Engineer: What surface of the target does the binder cover?

Analyst: A patch of a bacterial GAF domain-containing protein, where a charged helix end adjoins strands bearing hydrophobic side chains. The binder's second and third helices lie across it. Every structure and outcome here is a computed prediction, not a measurement.

Engineer: The target is MISLSPTSITSRLPLGDFRARCQALCEALRTAHPQYDWIGLYWVDGDHLVLGPWTGDEPTEHTRIPIAQGICGAAVREDQTIIVDDVHSDPRYLSCFVSTRSEIVVPIYADGLVIGEIDIDGKNVKDFDASDQKFLEAIAEFIGREWPGRW

The starting binder is ETAIEKLLRKARKLLRKLFRVFRSRLPSKELIKELAKIYIEARKEMKKFFREHRNDPEGKKRLRKFIKKFRREYREMLKAARQ

This is the structural model for those sequences.
């Protein structure tokens, strides 16, 4: 399956409020990218990341994650995209799903400050690379531009 | 003194604290952790300004410029600390 451009995905989102558009975005990303096995958007709330919209086979137990912990917290703490080729070899990993083998976490910025992140789990080692990073960072820029100031 | 001037003074103190911690003799793992604490504190203060001073476009412009500098310095420190 050929990956779609960021604009081809974001331009086709249904009209609606920010919440509805973000849910549709998660679903469109997963449909276009078979290796994106679970996708969620987390929002920064104080010292925590709080799960907003998501799509995948099962819900996660990690609906509220301290920024001090995990791969999701690492993206905020390090102010950059985190690609983990093998989560089982990464000491930061908080076990979400038994089947997860790789992960990419992409910060979303508004006014130059992280306000949330795109979190994507893969079933295989090395499901994500620099091309995914570039693509998802463009998606994150789109989300940041539409950000209404709160979830 | 304006709200943005107060914030930038506080944020510059946090940037100086970052440099002091970076130059310390902490082991890499501990250094990265301490740098991150300061960065997160600074992020909270700067986000508070955008929330509380929505009608100060010049202050917001100055803050965005400072944020670019702060983030660049922070990322460079993290990169160096990992090596």
């Amino acid at each position: 399956m050929i990956s779609l451009s960021p604009t081809s995905i974001t331009s086709r989102l249904p009209l609606g409020d920010f919440r509805a558009r973000c849910q549709a975005l998660c679903e469109a990303l997963r449909t276009a990218h078979p290796q994106y096995d679970w996708i969620g958007l987390y929002w920064v709330d104080g010292d925590h990341l709080v799960l907003g919209p998501w799509t995948g086979d099962e819900p996660t137990e990690h609906t509220r994650i301290p920024i001090a912990q995990g791969i999701c917290g690492a993206a905020v703490r390090e102010d950059q995209t985190i690609i983990v080729d093998d989560v089982h070899s990464d000491p930061r990993y908080l076990s979400c799903f038994v089947s997860t083998r790789s992960e990419i976490v992409v910060p979303i910025y508004a006014d130059g400050l992280v306000i949330g992140e795109i979190d994507i789990d893969g079933k295989n080692v090395k499901d994500f690379d620099a091309s995914d990073q570039k693509f998802l960072e463009a998606i994150a820029e789109f989300i940041g531009r539409e950000w209404p100031g709160r979830w | 003194e304006t709200a943005i001037e107060k914030l930038l003074r506080k944020a510059r103190k946090l940037l100086r604290k970052l440099f002091r911690v970076f130059r310390s003799r902490l082991p890499s793992k501990e250094l990265i952790k301490e740098l991150a604490k300061i960065y997160i504190e600074a992020r909270k203060e700067m986000k508070k300004f955008f929330r509380e001073h929505r009608n100060d476009p010049e202050g917001k412009k100055r803050l965005r410029k400072f944020i670019k500098k702060f983030r660049r310095e922070y990322r460079e420190m993290l990169k160096a600390a990992r090596q």

Each variant is compared with the parent, the best binder so far. Take Y to F at position 39 and R to A at 71. Y39 hydrogen-bonds to target D79; R71 forms a salt bridge with D79 and contacts target Y109 and G112. Does predicted binding improve?

Analyst: No, it becomes far worse, with no reliable placement. Both polar links to D79 are removed, but this pair cannot show which matters.

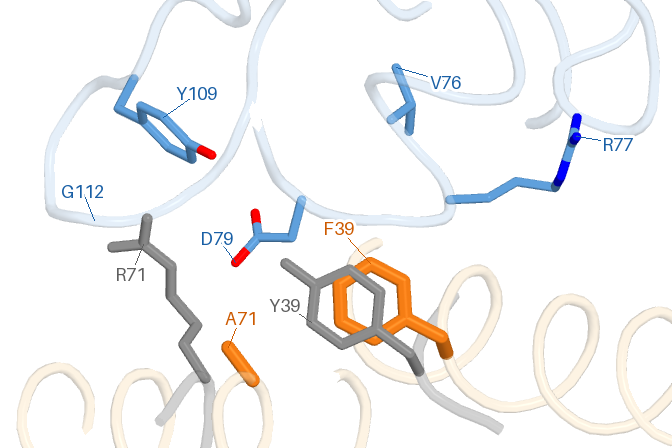
Y39F and R71A near target D79, Y109 and G112, with old side chains gray, new ones orange and target residues blue. Dashes in these pictures mark polar contacts in a single prediction; the description keeps to bonds found in a majority of the models.

Engineer: Suppose the parent acquires K to L at 44 and F to R at 50. K44 pairs with target D47, and F50 rests on target D111 and L113. Which way would binding move?

Analyst: Sharply downward, in the prediction. The binder finds no convincing position, perhaps because it loses both a salt bridge and an aromatic contact.

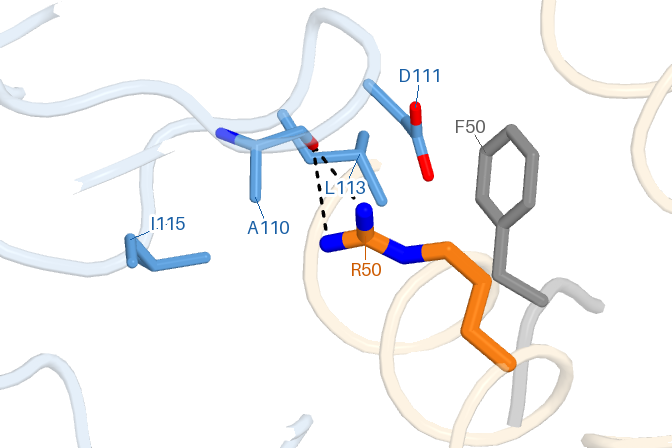
F50R near target D111 and L113.

Engineer: Now F to R at 50 comes with R to Y at 64, whose arginine pairs with target D111. Is affinity lost?

Analyst: Yes, predicted affinity falls. R50 takes over the salt bridge and hydrogen-bonds to the target backbone at A110 and D111, while Y64 lies against D111 and G112. These additions apparently cannot replace the original arrangement.

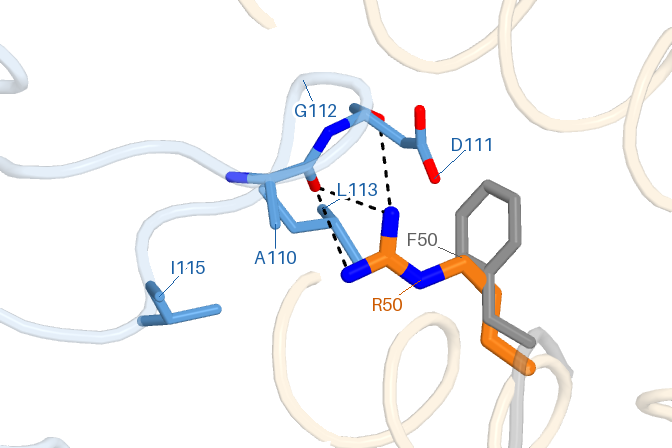
F50R beside target A110, D111 and L113.

Engineer: Summarise the consequence of Y to E at 74 and R to H at 75. Y74 hydrogen-bonds to target R77's backbone, and R75 pairs with target D79.

Analyst: Greatly reduced predicted binding, with no dependable pose. Adding an acid and removing a positive charge near target E78 and D79 plausibly causes repulsion.

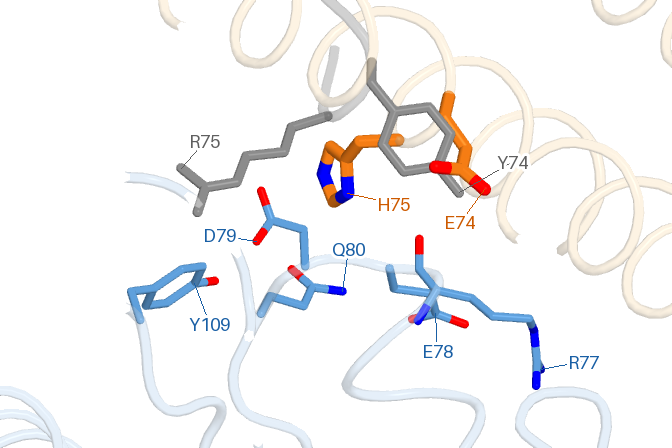
Y74E and R75H near target R77, E78 and D79.

Engineer: Next is I to M at 40 and K to M at 47. I40 touches target I67; K47 only grazes target V44 and L113. Is affinity enhanced?

Analyst: Yes, predicted affinity is enhanced, and this becomes the parent. M40 reaches target V76 as well as I67, and M47 settles on target L113 and I115. Better hydrophobic coverage probably explains the gain, which comes despite binder K44 losing its salt bridge.

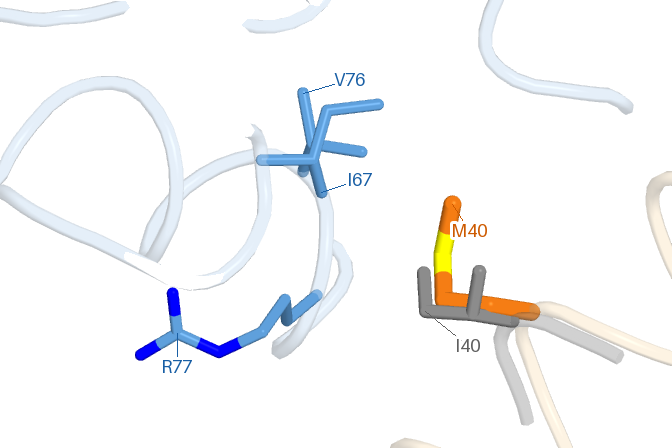
I40M beside target I67 and V76.

Engineer: What about M to L at 47, on that L113 and I115 patch, with R to N at 75, which pairs with target D79? Does the binder stick better?

Analyst: No, predicted binding worsens. L47 keeps both partners, but N75 offers D79 only a hydrogen bond, and binder Y74 slips off target E78 and D79. The lost charge is the likelier cause.

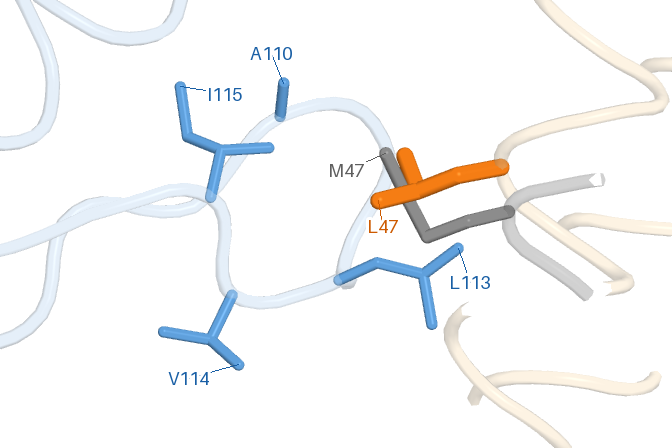
M47L beside target L113 and I115.

Engineer: Imagine A to R at 36 and R to Q at 82. A36 touches target R77, and R82 pairs with target E78. Where would binding go?

Analyst: Downward, by the prediction. R36 puts a positive charge beside R77, and Q82 makes no lasting contact. Either repulsion or the missing salt bridge could be responsible.

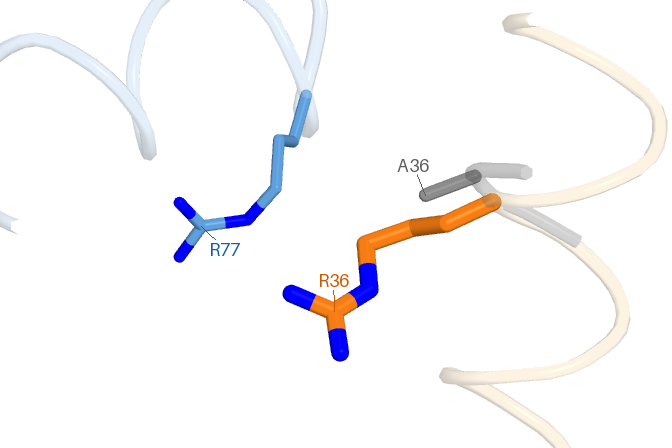
A36R beside target R77.

Engineer: Take Y to P at 39 and R to N at 64, which contact target D79 and D111 respectively. Does this variant lose affinity?

Analyst: Yes, the predicted loss is large. P39 leaves the target and N64 hardly reaches D111, although binder K60 now pairs with it. Proline may also distort the second helix.

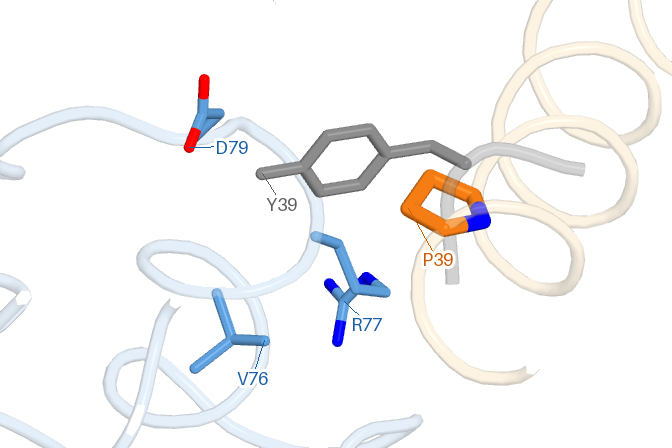
Y39P near target R77 and D79.

Engineer: Summarise A to L at 36 with Y to F at 39. A36 touches target R77; Y39 lies against target D79 and hydrogen-bonds to it.

Analyst: Enhanced predicted binding, making this the parent. L36 rests on R77, perhaps covering more of its hydrocarbon stem, and F39 stays against D79, while binder M40 loosens its contacts. Neither swap earns sole credit, but the hydroxyl looks dispensable, pointing to R71A as the earlier problem.

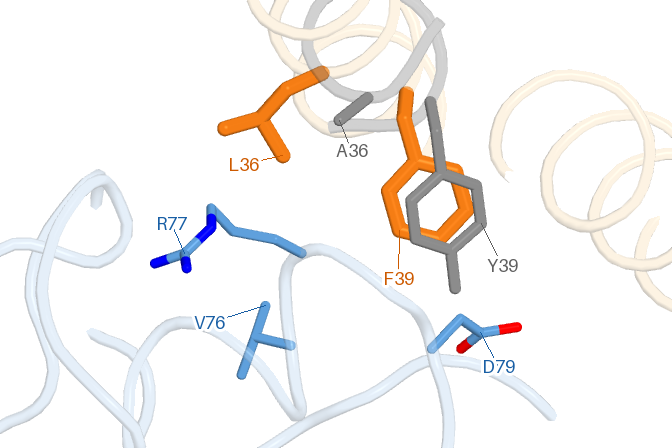
A36L and Y39F beside target R77 and D79.

Engineer: Consider M to L at 40 and I to V at 67. M40 now only brushes target V44, G46, I67 and V76; binder I67 sits on target G112 and L113. Is affinity enhanced?

Analyst: No, predicted affinity is comparable, so the parent stays. L40 contacts target D47 and I67, and V67 keeps isoleucine's partners, suggesting that a slightly smaller branched side chain suffices.

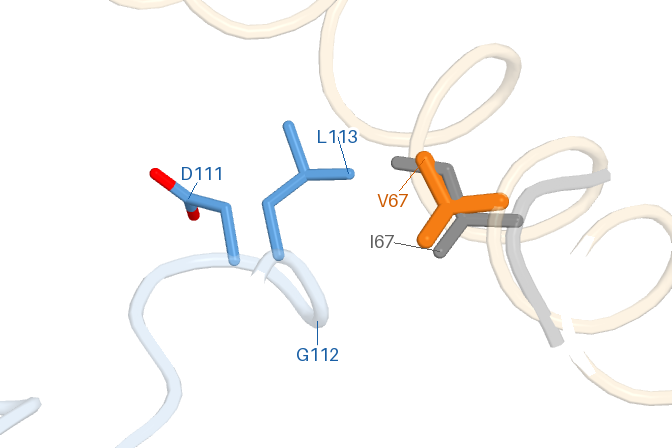
I67V beside target G112 and L113.

Engineer: Does E to M at 1, in a loop off the interface, improve binding when combined with I to V at 67, over target G112 and L113?

Analyst: No, predicted binding stays roughly level. M1 remains away from the target, and V67 again preserves both contacts.

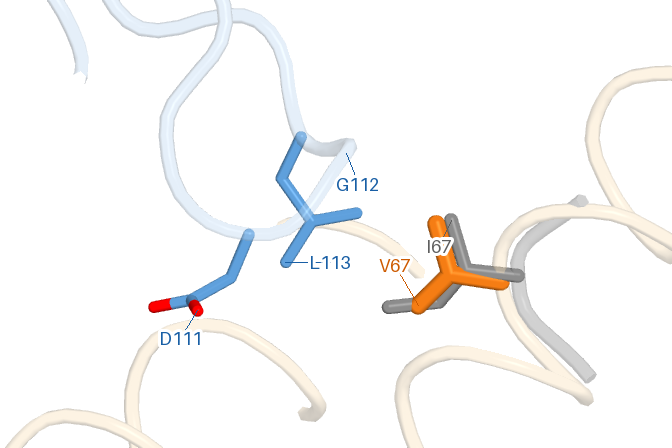
I67V near target D111, G112 and L113.

Engineer: Suppose the parent takes F to Q at 50 and I to M at 67. Both old residues touch target L113, with F50 also on D111 and binder I67 on G112. Which way does binding move?

Analyst: Steeply downward, as predicted. Q50 hydrogen-bonds to target D111 and A110's backbone and still touches L113. M67 keeps its partners, but binder R71 loses its hydrogen bond to G112. Polar bonds may be poor compensation for the ring, though M67 could share the blame.

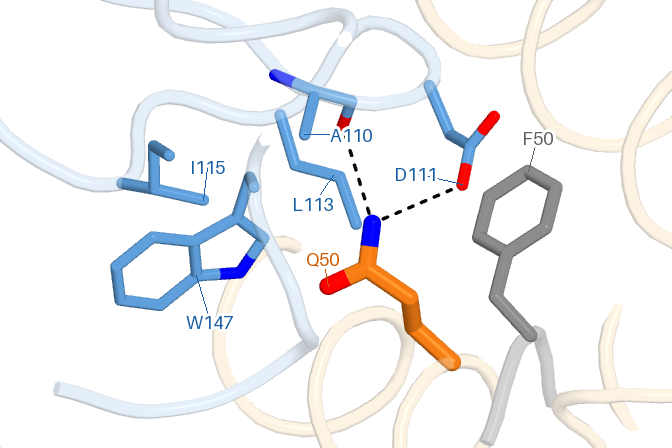
F50Q beside target A110, D111 and L113.

Engineer: Next, M to L at 40 with K to R at 60. M40 skims the target, and K60 has no stable contact. Is affinity lost?

Analyst: No, predicted affinity is preserved. L40 again meets target D47 and I67, and R60 pairs with target D111. That bridge may add little because binder R64 already serves this acid.

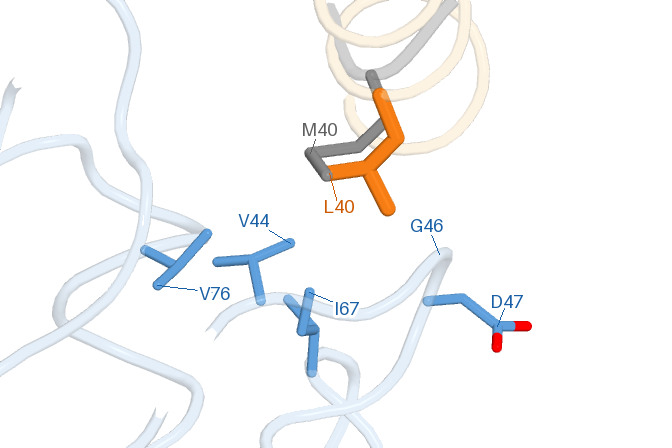
M40L beside target D47 and I67.

Engineer: Summarise R to Y at 43 with F to M at 50. R43 lies on target V44 and V114 and hydrogen-bonds to V114's backbone; F50 covers target D111 and L113.

Analyst: Severely reduced predicted binding, with no trustworthy placement. Tyrosine may not reproduce arginine's backbone bond, and methionine lacks the ring's flat face. Their effects cannot be separated.

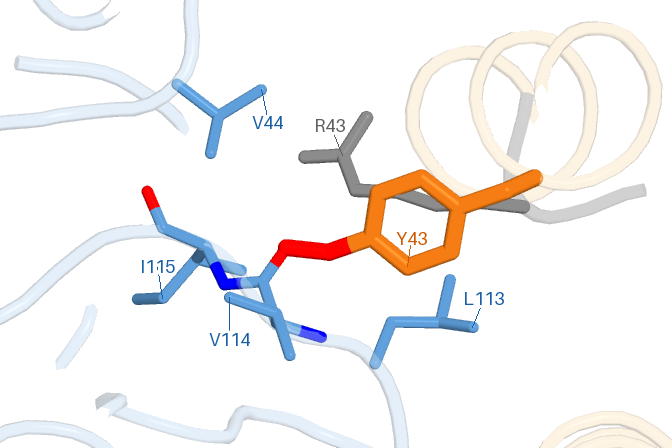
R43Y near target V44 and V114.

Engineer: Take L to G at 31, which has no lasting target contact, and I to V at 67, over target G112 and L113. Is affinity enhanced?

Analyst: No, it is predicted to be comparable. G31 stays off the target and V67 keeps its contacts. Glycine can weaken a helix, but no cost is evident here.

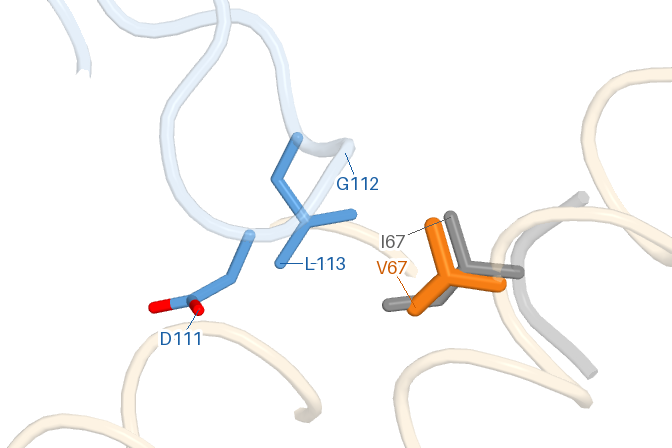
I67V next to target G112 and L113.

Engineer: How about L to V at 7 and R to Q at 51? Neither old residue holds onto the target. Does binding improve?

Analyst: No, predicted binding is about the same. V7 stays clear and Q51 just grazes target G149, so both probably sit too far out to matter.

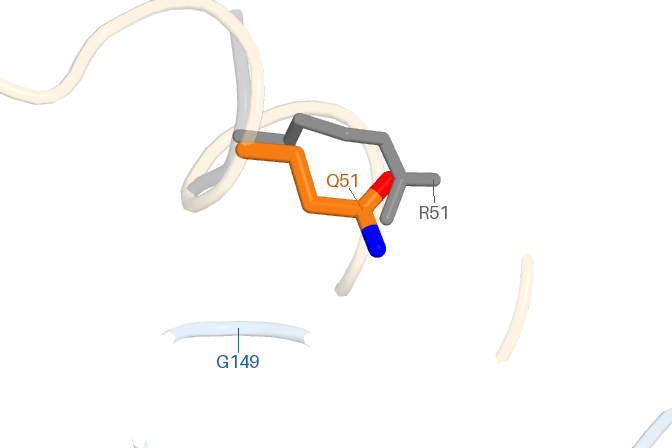
R51Q near target G149.

Engineer: Which design is best overall?

Analyst: The one carrying A36L, Y39F, I40M and K47M. It is predicted to bind better than the start, with a confidently modelled interface: ETAIEKLLRKARKLLRKLFRVFRSRLPSKELIKELLKIFMEARKEMMKFFREHRNDPEGKKRLRKFIKKFRREYREMLKAARQ

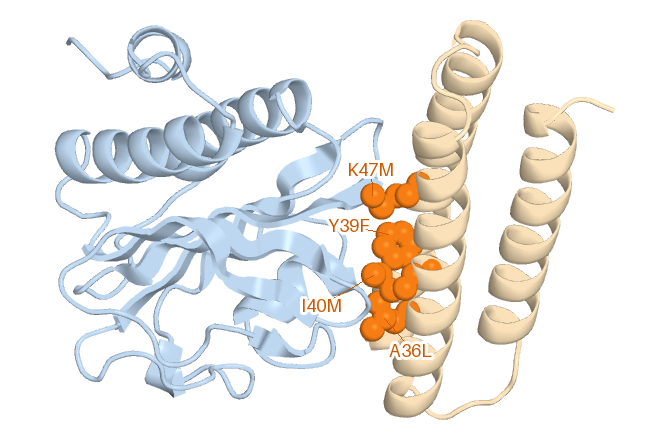
The final complex, with the target pale blue, the binder pale orange and side chains changed from the start as orange spheres.

Engineer: What does this target want from a binder?

Analyst: The predictions favor hydrophobic cover for its strands and positive charge for its acids. Around target L113, that means binder M46, M47, F50 and isoleucine or valine at 67, with R43 bonding to target V114's backbone. Arginines at binder 71 and 75 pair with target D79, at 82 with E78, and at 64 with D111. Binder L36, F39 and Y74 lie along the target's R77 to D79 stretch, and position 40 accepts methionine or leucine.

The predictions argue against replacing F50, stripping those arginines, putting positive charge at 36 or an acid at 74, and placing proline at 39. Since the swaps come in pairs, each of these cautions is an inference.